# Refining a nanobody against a Fusarium thioredoxin domain-containing protein

The starting design is a 115-residue nanobody (VHH) that uses both its loops and its framework to sit against a thioredoxin domain-containing protein from Fusarium. All structures and outcomes here are computed predictions, with no experimental check.

Target sequence, possibly one domain of the protein: MPVTEIKSQDDYEKLLKKYKVVIINANASWAGPCKAMSPIYERLSNQIPYNPEYFALAKLDIDEVSDVAEKLDVPGVPSFMAYEDGKRKDDILMPGPSTLQKFLISWSDKAQELGKEPEKK

Starting nanobody: QLQLVESGGGLVQAGGSMRLSCAASRNIINFLVGWHRQAPGKQRELVAKIEGESTDYADSVKGRFTISRDNTKNTVYLQMNSLKVEDTAVYYCAAINLRTGKLYWGQGTQVTVSS

Structure prediction before any mutation:
């Protein structure tokens, strides 16, 4: 699953409208902890099960989109913020790999639950 | 819980020098501290960073700018030499707590380099 890069306020708004759940990773390119986390996030994005109609993974750089980062009140880097139906529900700051994996799986499962229509049989 | 206050900005002629200060409200020994700048209509960019004794610089300022730290005063400095008109920007101090990831910004200080 590709991690979508948020490069503008418009990108941010479109993601939150399109998906039931969006995970946004806030980064700073100059911060060592972010450099360490980036390959872990990419690996997990390719490993976790998800429904691409309802769940999206994204990232932003707090310097490249400083207006969006201020609007989100980014608490620190690296951080991961979960949005459900366009509303911020949870975040984690500087997680370990297993904590991040559990966070992503939990929200992927939630997205599937939120996205279900009554089955056609 | 960390406040950062920048000072030392102002107007300077091209070729001149200026020193910015970032005063922290508590010790910053366990922080990664960076100087950033943002010119009108441009993205904010890292200028220099310091982590312990390690320093790093943007290519555009290498050899002209020096970041340093005085832990007894909880202050990080940016010495800017051989200033160019393209160095004109608002300069911001940022700090990241290396144990928690928490990020703090100062209010910014204007640097204007006139030709």
């Amino acid at each position: 699953m590709p991690v979508t890069e948020i490069k503008s306020q418009d990108d941010y708004e479109k993601l939150l409208k399109k998906y039931k759940v969006v995970i946004i990773n806030a980064n700073a390119s100059w911060a060592g902890p972010c450099k360490a986390m980036s390959p872990i996030y990419e690996r997990l994005s390719n490993q976790i099960p998800y429904n691409p109609e309802y769940f999206a993974l994204a990232k932003l750089d707090i310097d490249e989109v400083s207006d969006v980062a201020e609007k989100l009140d980014v608490p620190g880097v690296p951080s991961f913020m979960a949005y459900e139906d366009g509303k911020r529900k949870d975040d984690i700051l500087m997680p370990g790999p297993s904590t991040l994996q559990k966070f992503l799986i939990s929200w992927s499962d939630k997205a599937q639950e939120l996205g279900k229509e009554p089955e056609k049989k | 819980q960390l406040q950062l206050v920048e000072s030392g900005g102002g107007l300077v002629q091209a070729g001149g020098s200026m020193r910015l200060s970032c005063a922290a409200s508590r010790n910053i020994i366990n922080f990664l501290v960076g100087w950033h700048r943002q010119a009108p209509g441009k993205q904010r960019e890292l200028v220099a960073k310091i982590e312990g004794e390690s320093t790093d610089y943007a290519d555009s300022v290498k050899g002209r700018f020096t970041i340093s730290r005085d832990n007894t005063k909880n202050t990080v400095y940016l010495q800017m030499n051989s200033l160019k008109v393209e160095d004109t920007a608002v300069y911001y101090c940022a700090a990241i707590n290396l144990r928690t990831g928490k990020l703090y910004w100062g209010q910014g200080t204007q640097v204007t380099v006139s030709s």

Numbering is sequential along each chain and does not follow an antibody scheme.

The interface centres on Trp30, in a target loop. The binder surrounds it with Leu32 of CDR1, framework residues His36 and Leu46, and Ala94 and Ile96 of CDR3, while Lys49 of CDR2 hydrogen bonds to its backbone. Further along CDR3, Leu98 rests on target Pro33, and Gly101 and Leu103 make backbone hydrogen bonds with target Val77 and Pro75, respectively. Framework residues Gln43 and Arg44 engage target Ile62, Asp63 and Glu64, with a salt bridge between Arg44 and Asp63.

## Trial 1: Leu98→Met

Leu98→Met ranks about level with the starting design, which is kept. Methionine lies against target Pro33 as leucine does, suggesting that either aliphatic side chain can cover the proline ring from this CDR3 position.

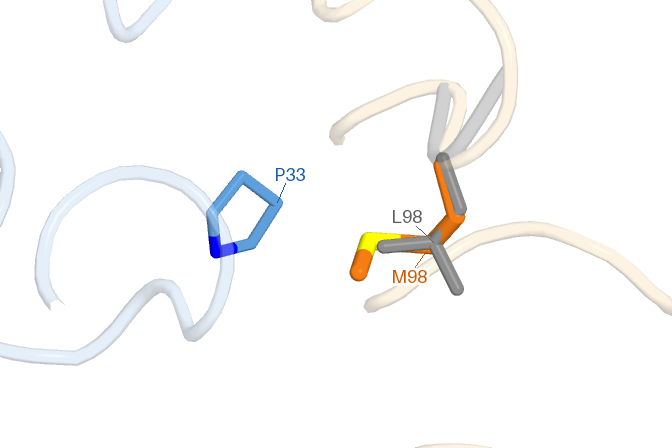
Leu98→Met beside target Pro33, with the old side chain gray, the new one orange and the target blue. These views use one predicted model apiece and draw its polar contacts as dashes; the description keeps to bonds found in a majority of the models.

## Trial 2: Gly34→Ile

Gly34→Ile brings a large predicted loss. This CDR1 glycine only grazes target Trp30, and with isoleucine the nanobody has no reliable placement. A side chain here probably takes up space that the target needs.

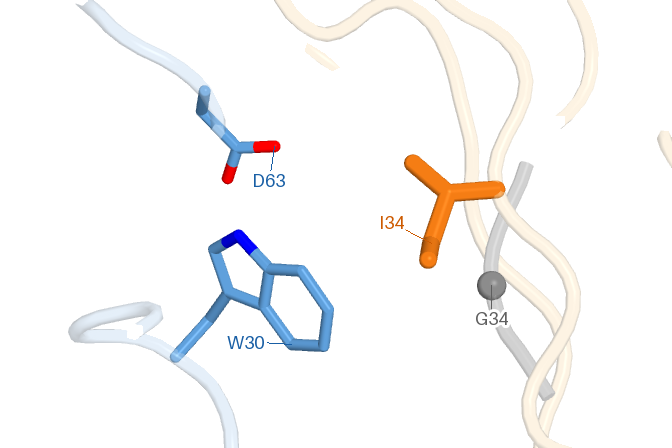
Gly34→Ile with target Trp30 and Asp63.

## Trial 3: Leu32→Phe

Leu32→Phe scores far below the starting design. Phenylalanine keeps leucine's contacts with target Trp30 and Ala31, but binder Arg44 loses its backbone hydrogen bond and packing with target Asp63 and meets target Ser66. The larger ring may alter how the framework seats.

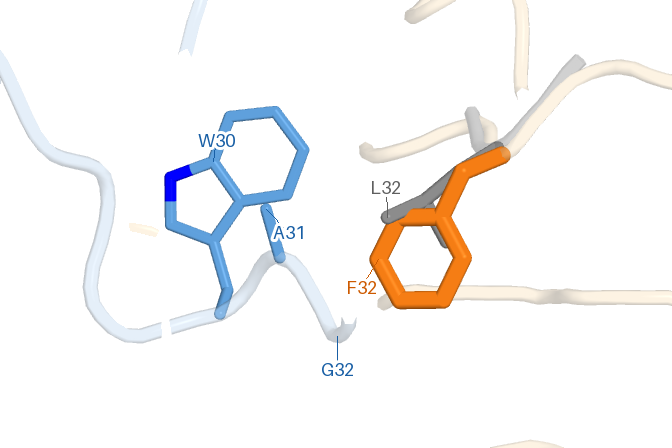
Leu32→Phe with target Trp30, Ala31 and Gly32.

## Trial 4: Lys49→Ile

With Lys49→Ile, the design ranks far worse. Isoleucine packs against target Trp30 and removes a positive charge near target Lys35, but its side chain cannot hydrogen bond to the Trp30 backbone. Binder Arg44 again loses contacts with target Asp63. The lost interactions appear to outweigh any relief of repulsion.

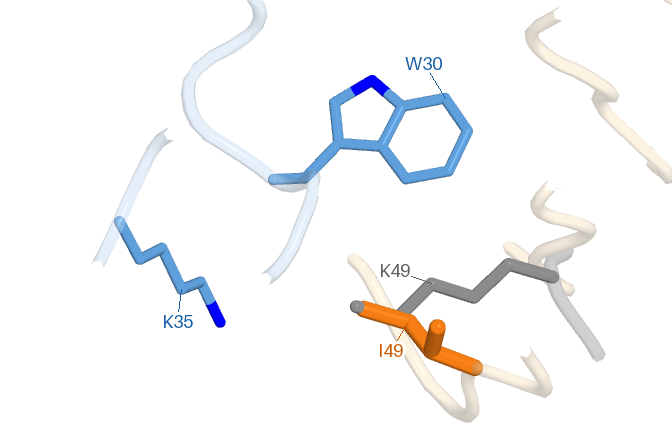
Lys49→Ile with target Trp30 and Lys35.

## Trial 5: Gly34→Arg

Gly34→Arg scores far below the starting design. Glycine allows a light touch on target Trp30, whereas arginine leaves the complex without a dependable model. Since a hydrophobic and a charged replacement fare alike, lack of room is the likely cause.

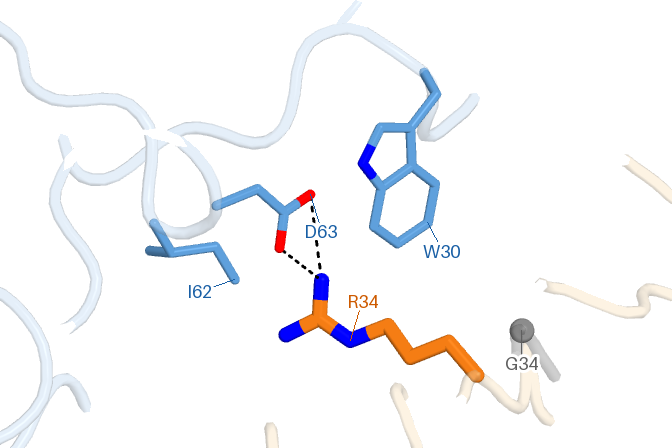
Gly34→Arg with target Trp30, Ile62 and Asp63.

## Trial 6: Leu98→Tyr

Leu98→Tyr gives a large predicted loss. Where leucine sits against target Pro33, tyrosine only brushes it and target Met94, and binder Arg44 gives up its backbone bond and packing with target Asp63. The rigid ring seems less able than leucine or methionine to settle here.

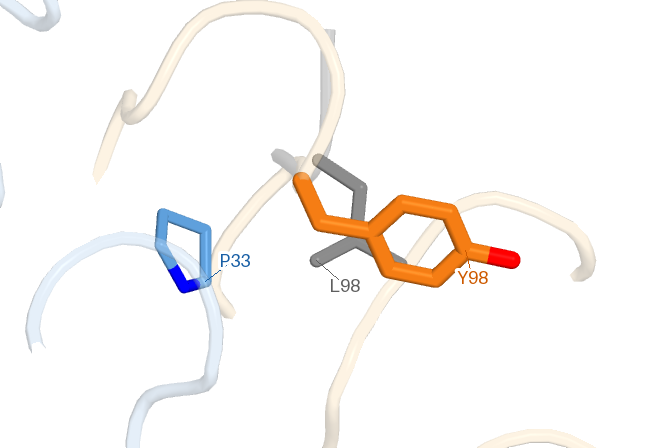
Leu98→Tyr beside target Pro33.

## Trial 7: Gly101→Thr

Gly101→Thr ranks far worse than the starting design. Threonine keeps the backbone bond to target Val77 and reaches target Met94, while binder Leu103 picks up target Ile62. However, binder Leu98 leaves target Pro33 and binder Leu32 leaves target Ala31. Threonine may disturb its neighbours without covering the surface they vacate.

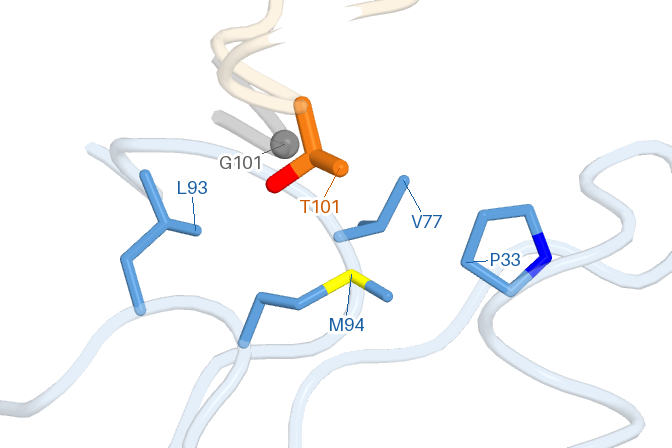
Gly101→Thr with target Pro33, Val77, Leu93 and Met94.

## Trial 8: Gly101→Glu

For Gly101→Glu, the predicted loss is large. Glycine pairs with the backbone of target Val77, but the glutamate variant cannot be placed with confidence. The nearby target surface is mostly nonpolar and would plausibly offer little compensation for stripping water from a carboxylate.

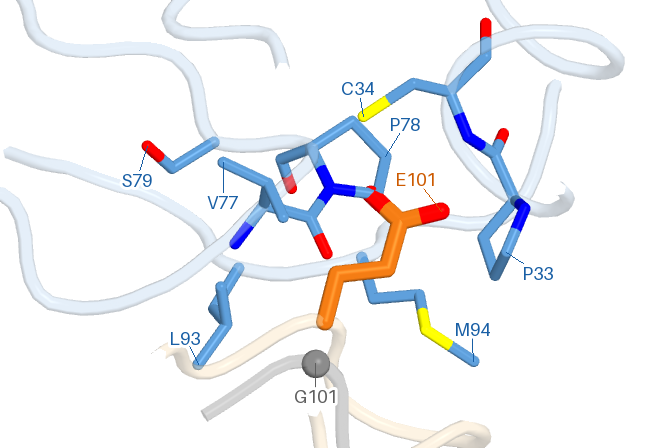
Gly101→Glu laid onto the earlier design's pose, with target residues including Pro33, Val77, Leu93 and Met94.

## Trial 9: Gly101→Tyr

Gly101→Tyr scores above the starting design and becomes the best design so far. Tyrosine retains the backbone bond to target Val77 and adds packing against target Pro33, Leu93 and Met94. Binder Leu98 loses its Pro33 contact, as it does with threonine at 101, but this time the new side chain takes it over. A broad, uncharged ring appears well suited to spanning this hydrophobic patch.

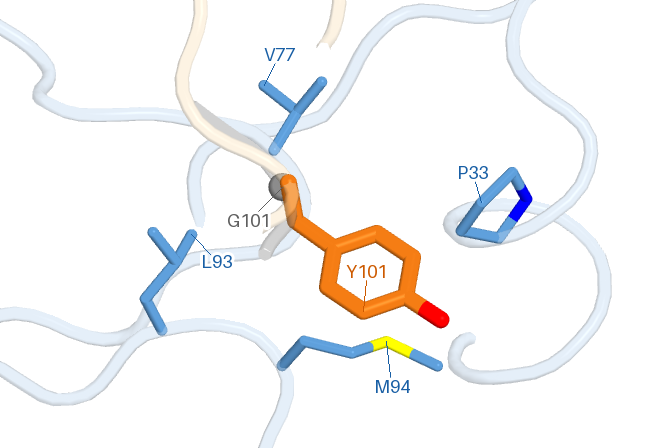
Gly101→Tyr with target Pro33, Val77, Leu93 and Met94.

## Trial 10: Lys49→Val

Lys49→Val, made on the Tyr101 design, ranks far worse. Lysine's hydrogen bond to the backbone of target Trp30 gives way to a glancing contact, although binder Gln43 gains a bond to the backbone of target Glu64. Together with the isoleucine result, this suggests a preference for a long, polar side chain.

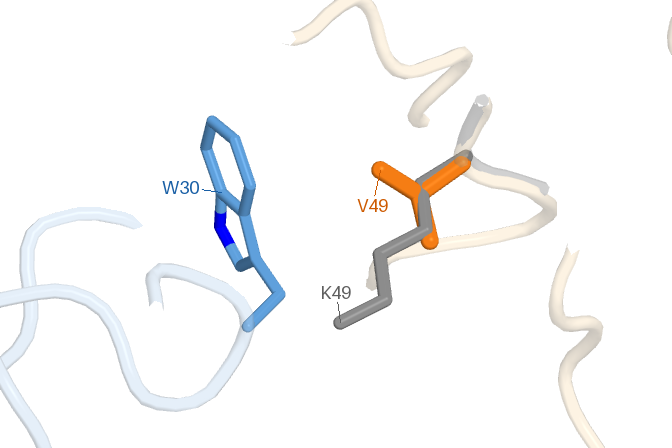
Lys49→Val beside target Trp30.

## Trial 11: Leu32→Ile

Leu32→Ile scores far below the best design so far. Isoleucine stays on target Trp30 but loses target Ala31, while binder Leu103 gains contacts with target Trp30 and Ile62. These modest changes do not readily explain so large a drop.

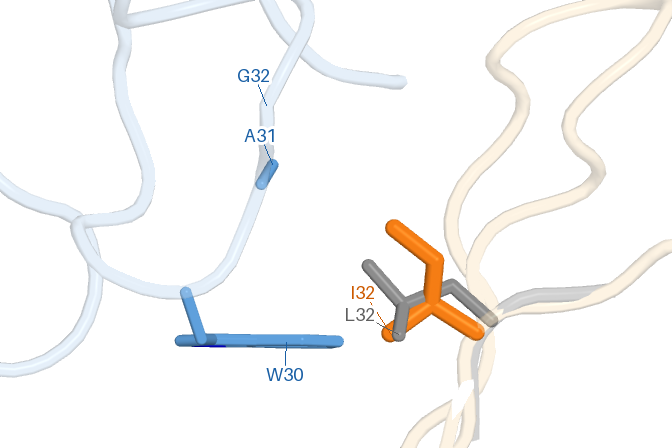
Leu32→Ile with target Trp30, Ala31 and Gly32.

## Trial 12: Leu103→Lys

Leu103→Lys produces a large predicted loss. Leucine lies on target Gly76 and shares a backbone hydrogen bond with target Pro75; with lysine, no trustworthy arrangement emerges. Lysine's backbone could make the same bond, so the likelier problem is its charge in largely nonpolar surroundings.

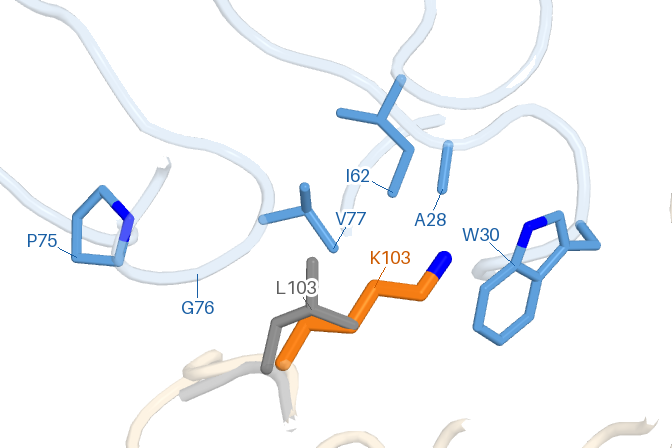
Leu103→Lys laid onto the earlier design's pose, with target residues including Trp30, Ile62, Pro75 and Gly76.

## Trial 13: Thr100→Asn

Thr100→Asn leaves the ranking essentially unchanged and is not carried forward. Both small polar side chains only skim target Leu93, so this CDR3 position appears to contribute little direct contact.

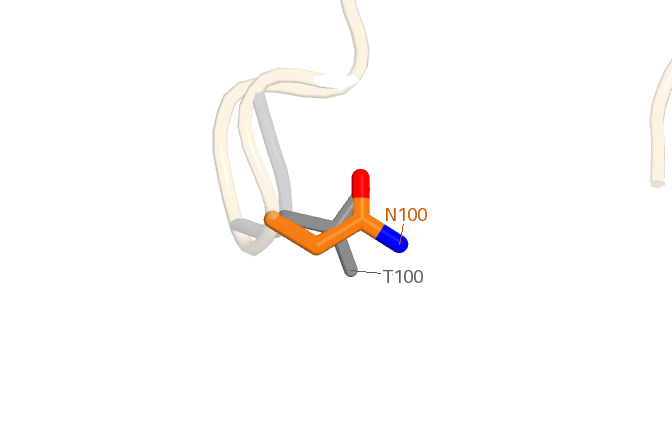
Thr100→Asn, with no target residue near enough to be drawn.

## Trial 14: Ile96→Gly

Ile96→Gly ranks far worse than the best design so far. Isoleucine bridges target Trp30 and Val77, whereas glycine hardly reaches Trp30, and the nanobody shifts. Binder His36 trades packing on target Trp30 for contacts with Ser66, binder Gln43 loses packing on target Glu64 and bonds to the backbone of target Lys7, and binder Arg44 loses its bond to target Ile62. A side chain at 96 seems to help hold the whole interface in position.

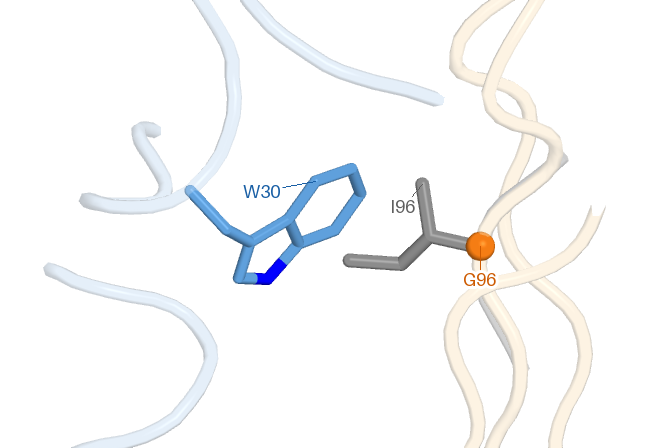
Ile96→Gly beside target Trp30, with the old binder laid onto the new pose.

## Trial 15: Ile96→Val

Ile96→Val scores about the same as the best design so far, so isoleucine stays. Valine still contacts target Trp30 and Val77, although binder Ala94 no longer packs against Trp30. Unlike glycine, it apparently has enough bulk to preserve the bridge.

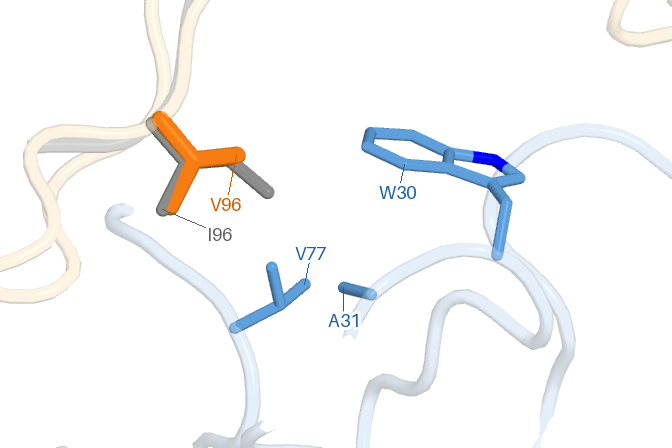
Ile96→Val with target Trp30, Ala31 and Val77.

## Trial 16: Ile96→Tyr

Ile96→Tyr brings a predicted gain and is carried forward alongside Tyr101. Tyrosine keeps the contacts with target Trp30 and Val77, extends to target Ala31 and Pro33, and hydrogen bonds to the Val77 backbone. Around it, binder Leu103 exchanges target Gly76 for Trp30, while binder Ala94 loses its packing on Trp30 and binder Lys49 its hydrogen bond there. The ring's wider coverage and the new polar contact appear to more than repay those losses.

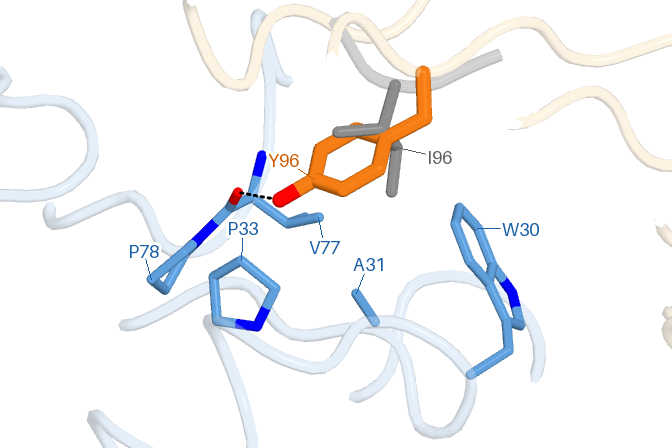
Ile96→Tyr with target Trp30, Ala31, Pro33, Val77 and Pro78.

## Trial 17: Tyr101→Trp

Tyr101→Trp ranks on a par with the best design so far, and tyrosine is retained. Tryptophan covers the same target residues, Pro33, Leu93 and Met94, and keeps the backbone bond to target Val77. This suggests that the aromatic surface matters more here than tyrosine's hydroxyl.

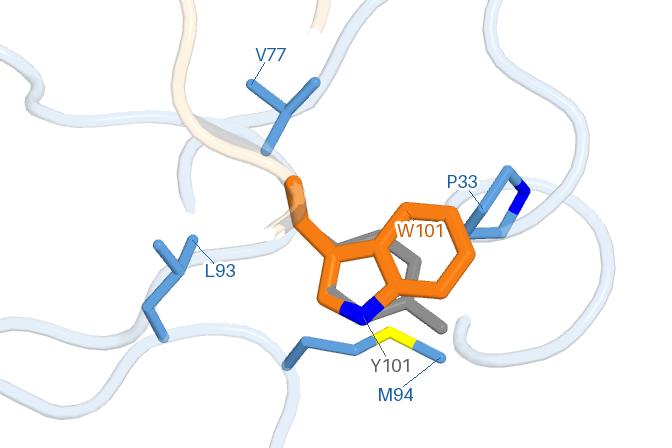
Tyr101→Trp with target Pro33, Val77, Leu93 and Met94.

## Trial 18: Leu32→Val

Leu32→Val gives no clear predicted gain or loss and is not adopted. Leucine rests on target Trp30, while the shorter valine makes no consistent target contact. The contrast with phenylalanine and isoleucine may arise because binder Tyr96 now covers target Trp30 and Ala31, but the three substitutions are made on different designs, so this remains uncertain.

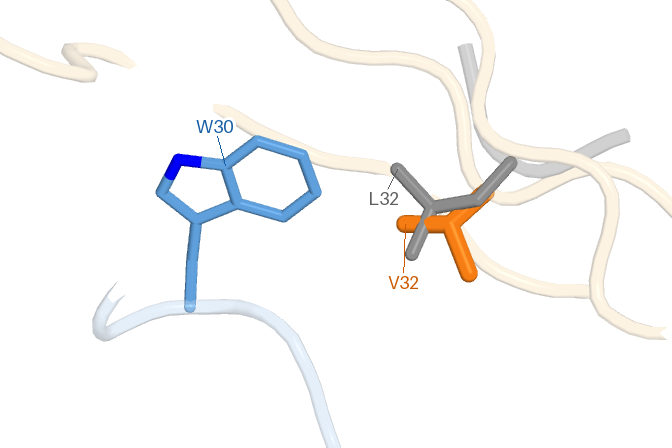
Leu32→Val beside target Trp30.

## The final design

The best design overall is Ile96→Tyr/Gly101→Tyr. It ranks far better than the start, and its interface is predicted with confidence.

Final sequence: QLQLVESGGGLVQAGGSMRLSCAASRNIINFLVGWHRQAPGKQRELVAKIEGESTDYADSVKGRFTISRDNTKNTVYLQMNSLKVEDTAVYYCAAYNLRTYKLYWGQGTQVTVSS

Binder Leu32, His36, Leu46, Tyr96 and Leu103 enclose target Trp30, and both new tyrosines meet target Pro33. In the framework, His36 and Gln38 hydrogen bond to target Asp63 and Ser66, respectively, Gln43 lies against target Glu64, and Arg44 keeps its salt bridge to Asp63.

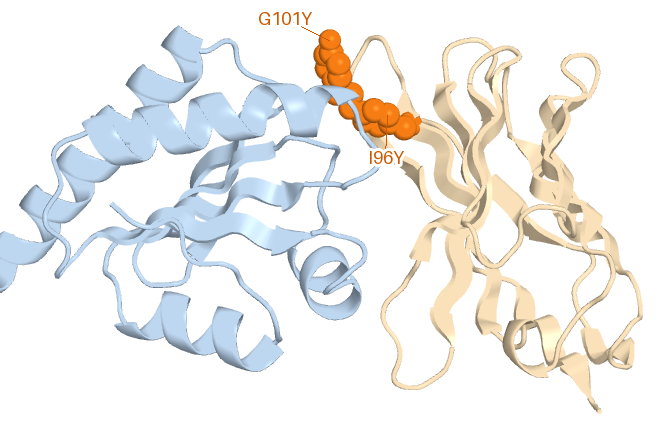
The final complex, with the target pale blue, the binder pale orange and the side chains that differ from the start as orange spheres.

## What this target wants from a binder

The predictions favor hydrophobic enclosure of target Trp30 and aromatic coverage of the adjoining surface. At binder position 96, tyrosine ranks best, combining broad packing with a hydrogen bond to target Val77; isoleucine and valine are serviceable, and glycine is strongly disfavored. At binder position 101, tyrosine or tryptophan suits the patch of target Pro33, Leu93 and Met94, while threonine and glutamate rank far worse than even glycine.

The favored design also keeps the CDR3 backbone bonds to target Pro75 and Val77, and polar framework contacts around target Asp63, although no trial varies those framework residues.

Elsewhere on the binder, the predictions favor glycine over bulky residues at 34, leucine over lysine at 103, and lysine over isoleucine or valine at 49, though both trials at 49 precede Tyr96, with which the lysine's hydrogen bond is absent. Leucine or methionine suits 98, and leucine suits 32, where valine is tolerated alongside Tyr96. Tyrosine at 98 and phenylalanine or isoleucine at 32 are disfavored. Across these trials, introducing an aromatic ring brings a predicted gain only where it packs against additional target surface.